# Minibinder mutations against an ASCH domain-containing protein

The target was an ASCH domain-containing protein from Rhodospirillales.

Target sequence: MARTEDILISVHPRHVDSMLSGRKTVELRRRPLKLSAGCRVWIYCTLPRGSVEAIGVVAEVVAAAPSVIWRDYGEQCGITKAEFDAYYEGAGTAYVVVFSLVTKLPSTFALGEIRRHLASFQPPQFFKRLLADGPELNLFNSALPLPVAA

Starting binder sequence: MSKKKKEIKKELKKLAKKIIKLGAKYKPGENSEIFEKEIDELERLAKRYSKKVGKELEKKVEELEEMEYYSDNGSNFPIQLGNFALFLLEKEE

In silico complex, binder last:
């Protein structure tokens, strides 16, 4: 399959803060993401912060009733039971990405900075792939200290 | 058309218009979580309204997700979806 394993997702600043503190190790959605175990997930923190700040590695993807997700992952969600229940009101299925690791980037990329390099860059409304050897991924990989393919 | 089906159609139109309005106010880079719930509800109501409309809407959502996933041309996803829903419902007259 020709899919890239790197994905960019948009996350509210509050939830990014929870991820970076270690309190949140799962991402909650009402719709499935195109992800599988081992996928790298780049995290865009939405406005007003507006920056790519973190990278996560997917351990697993789970779809189950919200009550099951709360039972099994509630302490990793970074939100209260009341907030969880409000988010999934009316939903029969919760779609969950479980991260094995979420790491703060040593250098973050503000939206304006990204656009100086890539004038047409748009963060996704929900999620999008980052093409292997593409300009977005090449830019974001430049923040990582480890050697990539070199 | 049954009384229940007429009520669902009315709710679908209202929700589609709400989604369009929210999408028109959206600025690139802002949080889009509010659309997630509304889109889910639109799909759910469409399926209850009719199998045909539900399938066409589901197909459109998949098209719009693929457009955003593979390209950076996914602007106005909610607006495109809401307008498509309205066109489907008006064809049911």

No binder described here was made or assayed, and all structures and binding effects are computed predictions.

## Round 1: F35Q/K37I/I39V/Y70W

The predicted effect of F35Q/K37I/I39V/Y70W on binding was strongly detrimental. In the starting binder, F35 and I39 of helix 2 lay against target F126, K37 paired with target E89, and Y70 of helix 3 rested on target R129. The variant could not be placed reliably, possibly reflecting lost nonpolar cover and charge pairing. The start remained the working design.

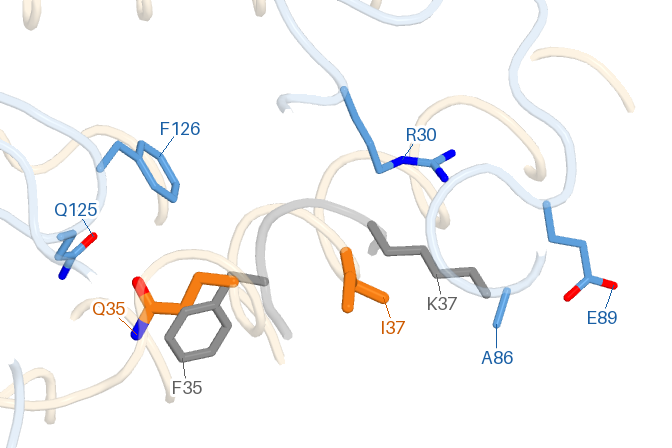
F35Q and K37I with target R30, E89 and F126; old side chains are gray, new ones orange and target residues blue. These views use one predicted model apiece and draw its polar contacts as dashes; the text follows the consensus of the predictions, so the two can differ.

## Round 2: D40N/D72N/G74Q

The D40N/D72N/G74Q variant was predicted to bind more tightly than the working design, and replaced it. In helix 2, N40 still touched target R30 but gave up the aspartate's salt bridge. In the loop after helix 3, Q74 supplied a side chain that hydrogen-bonded to the target Q122 backbone, while N72 made no lasting contact. Binder E33 also gained a salt bridge to target R14. These additions may have outweighed the losses, although no mutation was isolated.

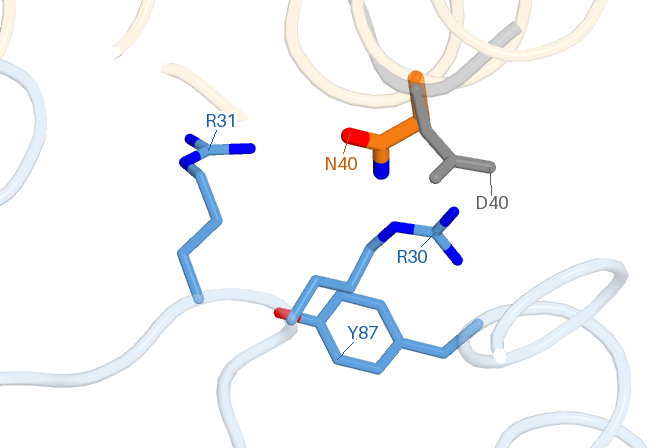
D40N with target R30, R31 and Y87, the old binder superimposed on the new pose.

## Round 3: I8L/Y69A/F77I/P78N

I8L/Y69A/F77I/P78N was computed to be affinity-enhancing and was carried forward. A69 shed much of the tyrosine's packing but kept contact with target F127 and the backbone hydrogen bond to target R129, suggesting that the ring was dispensable. In helix 4, I77 preserved nonpolar contact with target F126, and N78 added a hydrogen bond to target Q125 that proline could not offer. Binder L8 lay outside the interface.

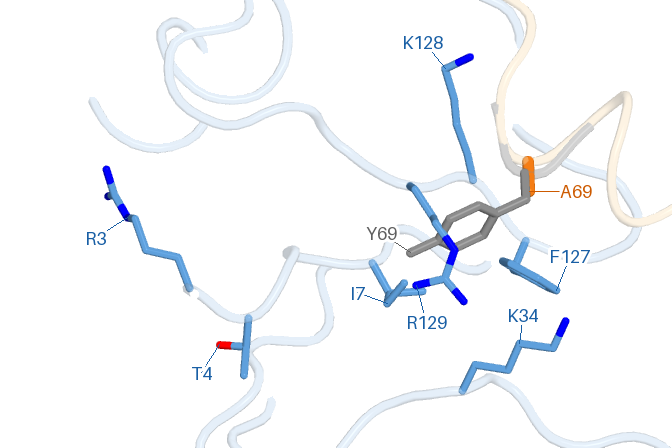
Y69A with target I7, K34, F127, K128 and R129.

## Round 4: L22I/S75E/N76L

With L22I/S75E/N76L, predicted binding worsened sharply, and the variant was discarded. None of these binder positions had steadily touched the target, and the new E75 only grazed target Q122. Elsewhere, binder G29 lost its hydrogen bonds to target Y44 and L47. The effect was probably indirect, since local contacts did not explain it.

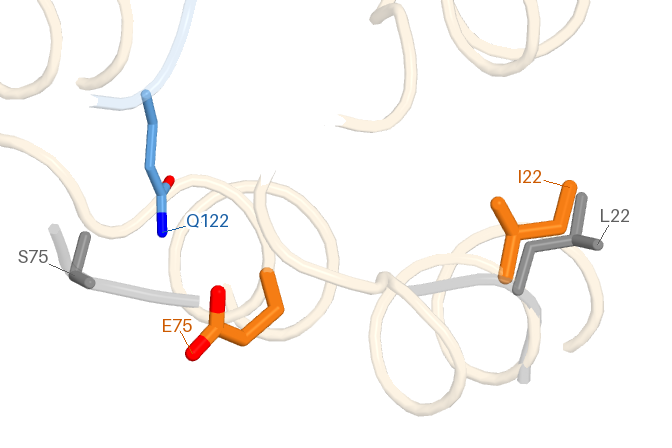
S75E and L22I with target Q122, the old binder superimposed on the new pose.

## Round 5: L22I/N40D/E68Y/N78P

Against the working design, L22I/N40D/E68Y/N78P was predicted to give a poorer binder and was not kept. E68, in binder helix 3, had hydrogen-bonded to the backbone of target Q125, F126 and F127, a role suited to a carboxylate facing backbone amides. Y68 made no stable contact, P78 lost the bond to target Q125, and the pose shifted. Salt bridges from D40 to target R30 and R31 apparently did not compensate.

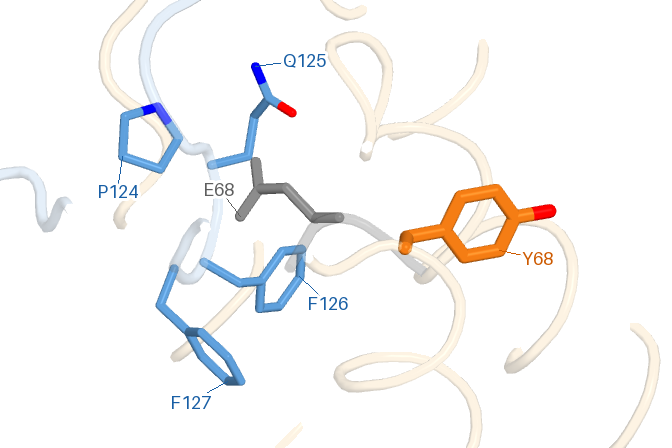
E68Y with target P124, Q125, F126 and F127.

## Round 6: N40Y/E68V/Q74S

The modelled effect of N40Y/E68V/Q74S on binding was highly unfavorable, leaving the working design unchanged. Y40 reached the target E89 backbone, and S74 bonded through its own backbone to target Q122. However, V68 only brushed target F126 and F127. Valine has no side-chain hydrogen-bond acceptor, a plausible contributor to the decline.

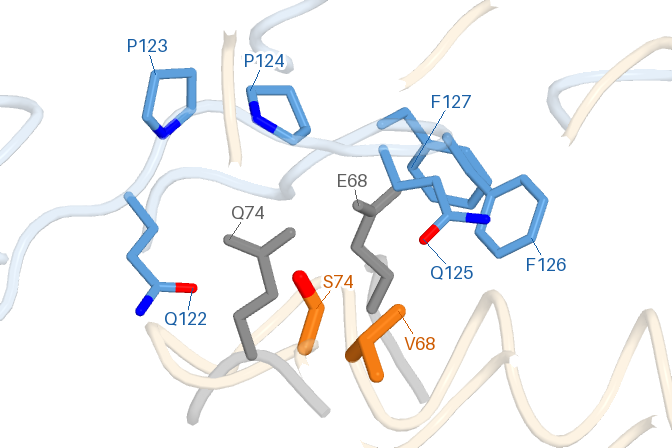
E68V and Q74S with target Q122 through F127.

## Round 7: R44H/A69K/Y70S/Q74H

The R44H/A69K/Y70S/Q74H variant was expected to bind far less tightly than the working design and was set aside. K69 brought a positive charge close to target R129, probably causing repulsion, while S70 lost the tyrosine's packing and hydrogen bond with that arginine. H44 and H74 largely gave up their predecessors' contacts with target E89 and Q122, respectively.

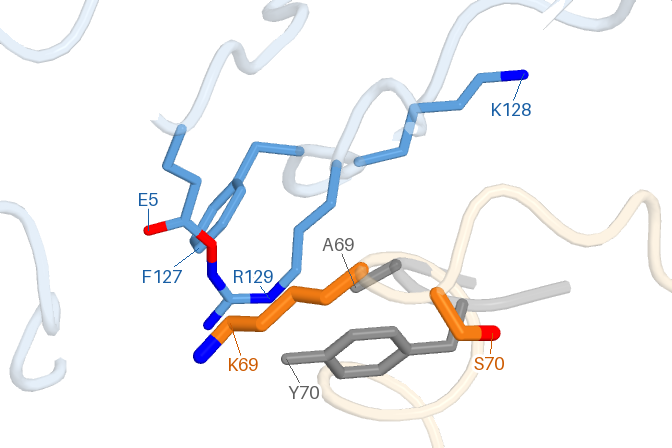
A69K and Y70S with target E5, F127, K128 and R129.

## Round 8: G29P/E65K/N72D/Q74P

G29P/E65K/N72D/Q74P was computed to be strongly affinity-reducing and was dropped. No dependable pose emerged. Binder G29, in the loop before helix 2, had made backbone hydrogen bonds to target Y44 and L47, which proline, lacking an amide hydrogen, might disrupt. E65K also reversed a charge that had paired with target R31.

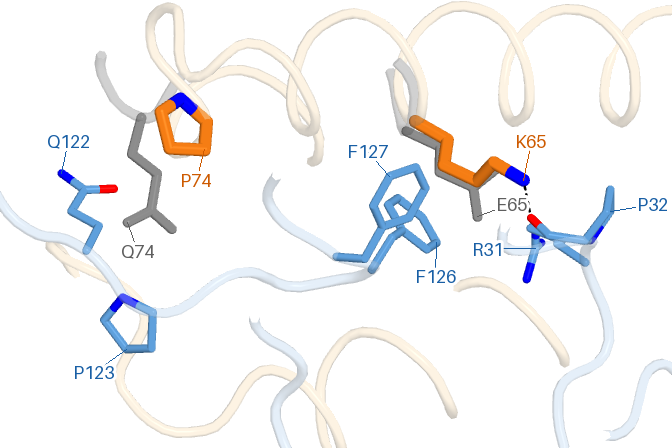
E65K and Q74P with target R31, Q122, F126 and F127.

## Round 9: E36R/L64S/E68M

For E36R/L64S/E68M, modelled binding deteriorated greatly, and the working design stood. R36 gained packing against target Y87 and F126, while S64 lost a marginal contact with the latter. M68 still touched target Q125 but made none of the glutamate's hydrogen bonds, suggesting that a long, flexible side chain was insufficient without the carboxylate.

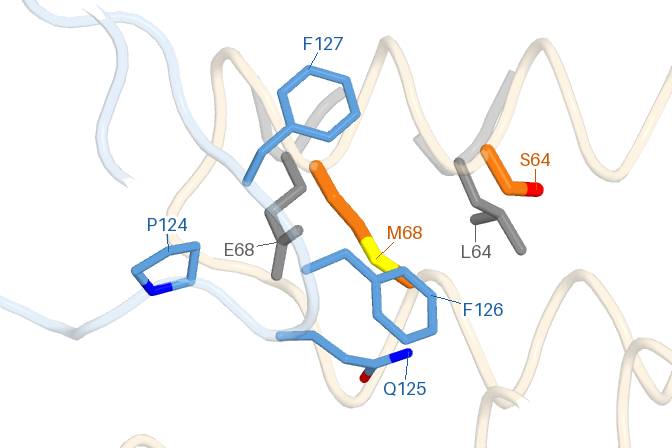
E68M and L64S with target P124 through F127.

## Round 10: F35L/E68Y/I77F/N78P

Relative to the working design, F35L/E68Y/I77F/N78P was predicted to yield a much poorer binder and was rejected. L35 and F77 maintained packing on target Q125 and F126, respectively, but Y68 and P78 both disengaged. The loss of their predecessors' hydrogen bonds to this target loop offered a likely explanation.

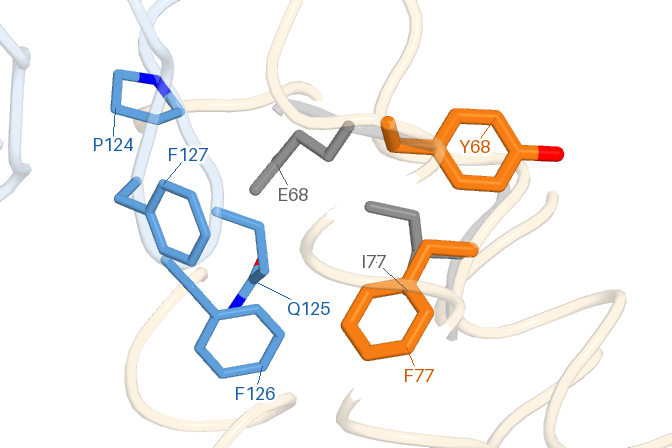
E68Y and I77F with target P124 through F127.

## Round 11: E65Y/A69L/S71A

The computed effect of E65Y/A69L/S71A on binding was severely detrimental, so it was not adopted. Y65 packed against target R31 without the former salt bridge, and A71 lost the backbone hydrogen bond to target K128. L69 touched more of the target than alanine had, but binder E68 lost its bond to target F127. The added bulk may have displaced helix 3.

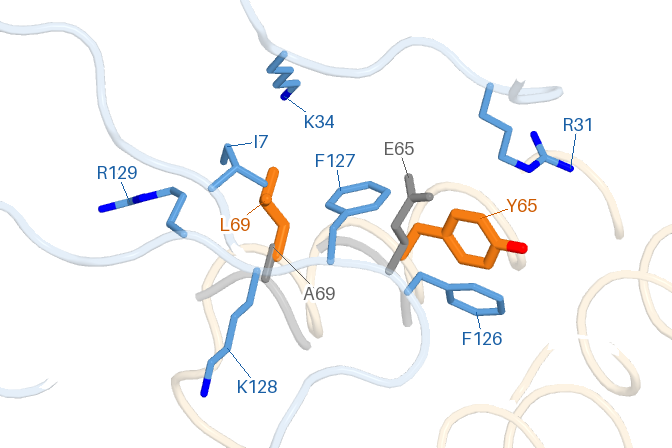
A69L and E65Y with target R31, F126, F127, K128 and R129.

## Round 12: E30Y/E65W/E68I

The E30Y/E65W/E68I variant was modelled as binding much less tightly than the working design, which was retained. Its placement was too uncertain to assign contacts. Binder E30 had been peripheral, so the likelier cause was removal of the helix 3 carboxylates that had engaged target R31 and the Q125–F127 backbone.

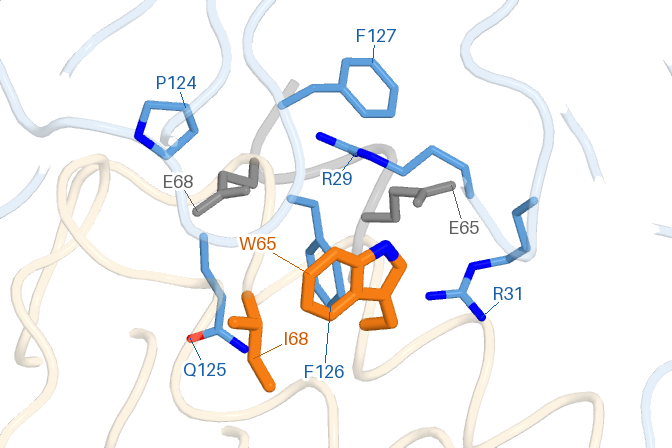
E65W and E68I with target R31 and P124 through F127, the variant superimposed on the earlier pose.

## Round 13: E65L/E68F/A69P/Y70K

E65L/E68F/A69P/Y70K was predicted to be severely affinity-reducing and was not pursued. Again, both carboxylates were removed and no reliable pose was found. P69 may also have distorted the binder backbone that bonded to target R129, and K70 put a like charge where tyrosine had met that arginine.

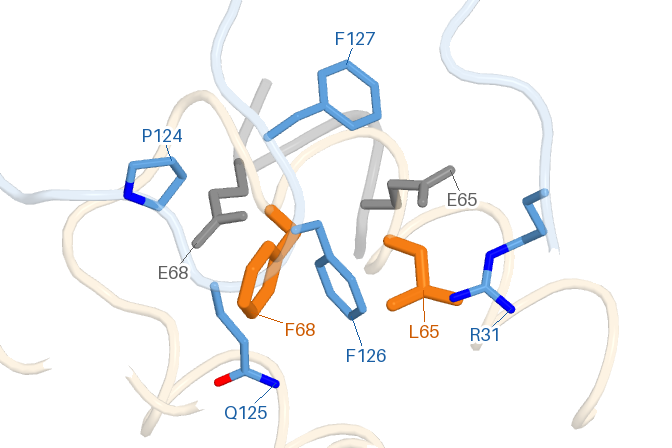
E68F and E65L with target R31 and P124 through F127, the variant superimposed on the earlier pose.

## Round 14: N40D/Q74G/N78P

With N40D/Q74G/N78P, predicted binding worsened, and these reversions to starting residues were not kept. D40 formed salt bridges to target R30 and R31, but G74 and P78 only skimmed target Q122 and Q125. Binder E33 also lost its pairing with target R14. The result supported the amide side chains as a group without separating their contributions.

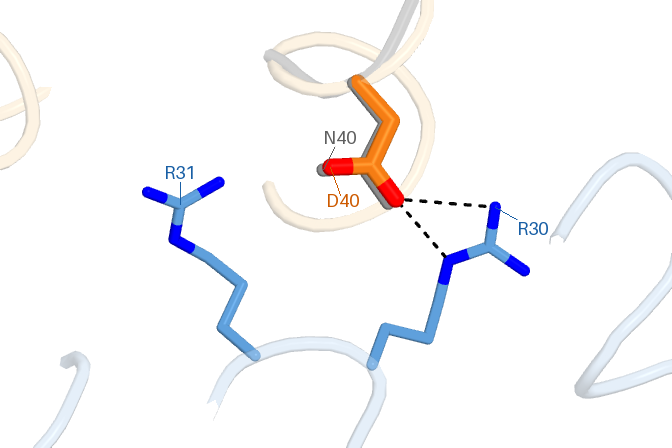
N40D with target R30 and R31, the old binder superimposed on the new pose.

## Round 15: N31Y/N40D/E68Y/Q74P

Against the working design, N31Y/N40D/E68Y/Q74P was expected to give a far weaker binder and was discarded. Y31 kept contact with target H12, D40 paired with target R30, and P74 touched target Q125 instead of Q122. Y68 made only glancing contact with target F127, again implicating the glutamate's lost hydrogen bonds.

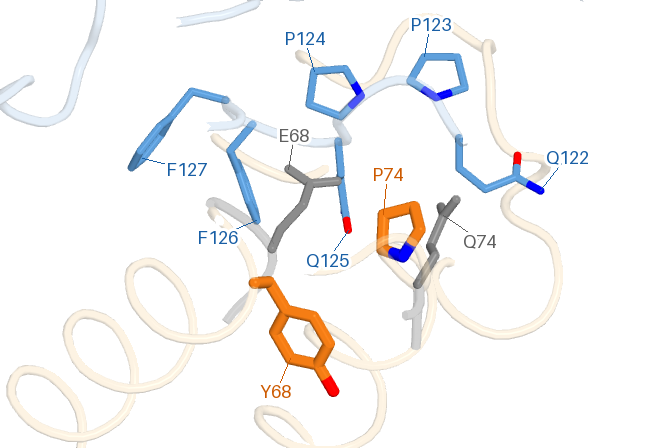
E68Y and Q74P with target Q122 through F127.

## Round 16: G29W/S32Y/F35W/Y70F

The predicted effect of G29W/S32Y/F35W/Y70F on binding was detrimental, and the working design was unchanged. W29 exchanged glycine's backbone hydrogen bonds for packing on target R115, Q122 and P123. Y32 gained hydrogen bonds to target S10 and P123, and W35 stayed on target Q125. F70, lacking a hydroxyl, lost the hydrogen bond to target R129. The extra aromatic contact apparently failed to offset the losses.

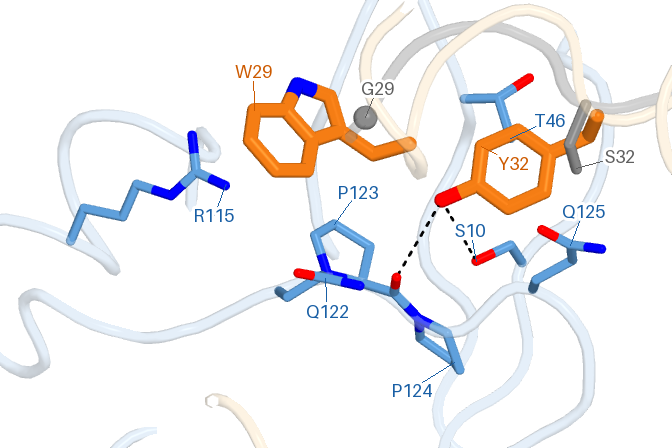
G29W and S32Y with target S10, T46, R115 and Q122 through Q125.

## Round 17: S32R/F35Y/E65A/Y70N

The S32R/F35Y/E65A/Y70N variant was predicted to bind about as tightly as the working design and did not replace it. R32 and Y35 still rested on target Q125, and N70 preserved a hydrogen bond to target R129. The E65 salt bridge and G29 hydrogen bonds disappeared, so neither seemed indispensable. New bonds from binder N31 to target L47 and binder E66 to target R129 may have compensated.

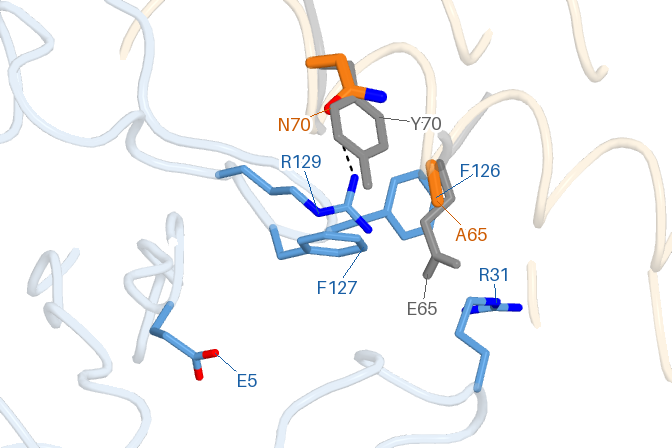
E65A and Y70N with target R31, F126, F127 and R129.

## Final design and target preferences

The best design came from round 3 and carried I8L/D40N/Y69A/D72N/G74Q/F77I/P78N. It had a confidently modelled interface and was predicted to bind far better than the start.

Final binder sequence: MSKKKKELKKELKKLAKKIIKLGAKYKPGENSEIFEKEINELERLAKRYSKKVGKELEKKVEELEEMEAYSNNQSNINIQLGNFALFLLEKEE

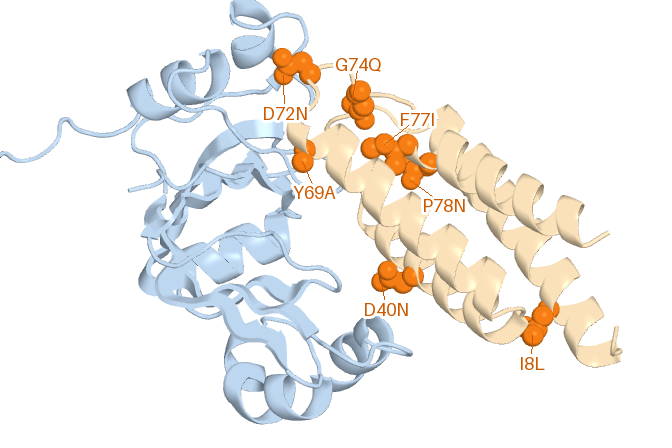
The final complex, with the target pale blue, the binder pale orange and side chains differing from the start as orange spheres.

The predictions favored a binder that hydrogen-bonded along the target's Q122–R129 loop. The clearest preference was for binder E68, whose carboxylate met the target Q125–F127 backbone. Every variant replacing it with an aromatic or aliphatic residue fared worse, although each carried other mutations. Around it, the favored binder residues were a small A69 with its backbone bonded to target R129, a hydrogen-bonding tyrosine or asparagine at 70, a nonpolar I77 against target F126, and the amides Q74 and N78 beside target Q122 and Q125.

Beyond that loop, binder E33, E43, E65 and E66 complemented target R14, R31 and K34, while neutral N40 sufficed beside target R30. Binder G29 bonded to target Y44 and L47, although those bonds and the E65 charge appeared replaceable. The predictions disfavored combinations that placed lysine near the target's arginines, put proline at backbone-bonding positions, or traded hydrogen bonds for bulk.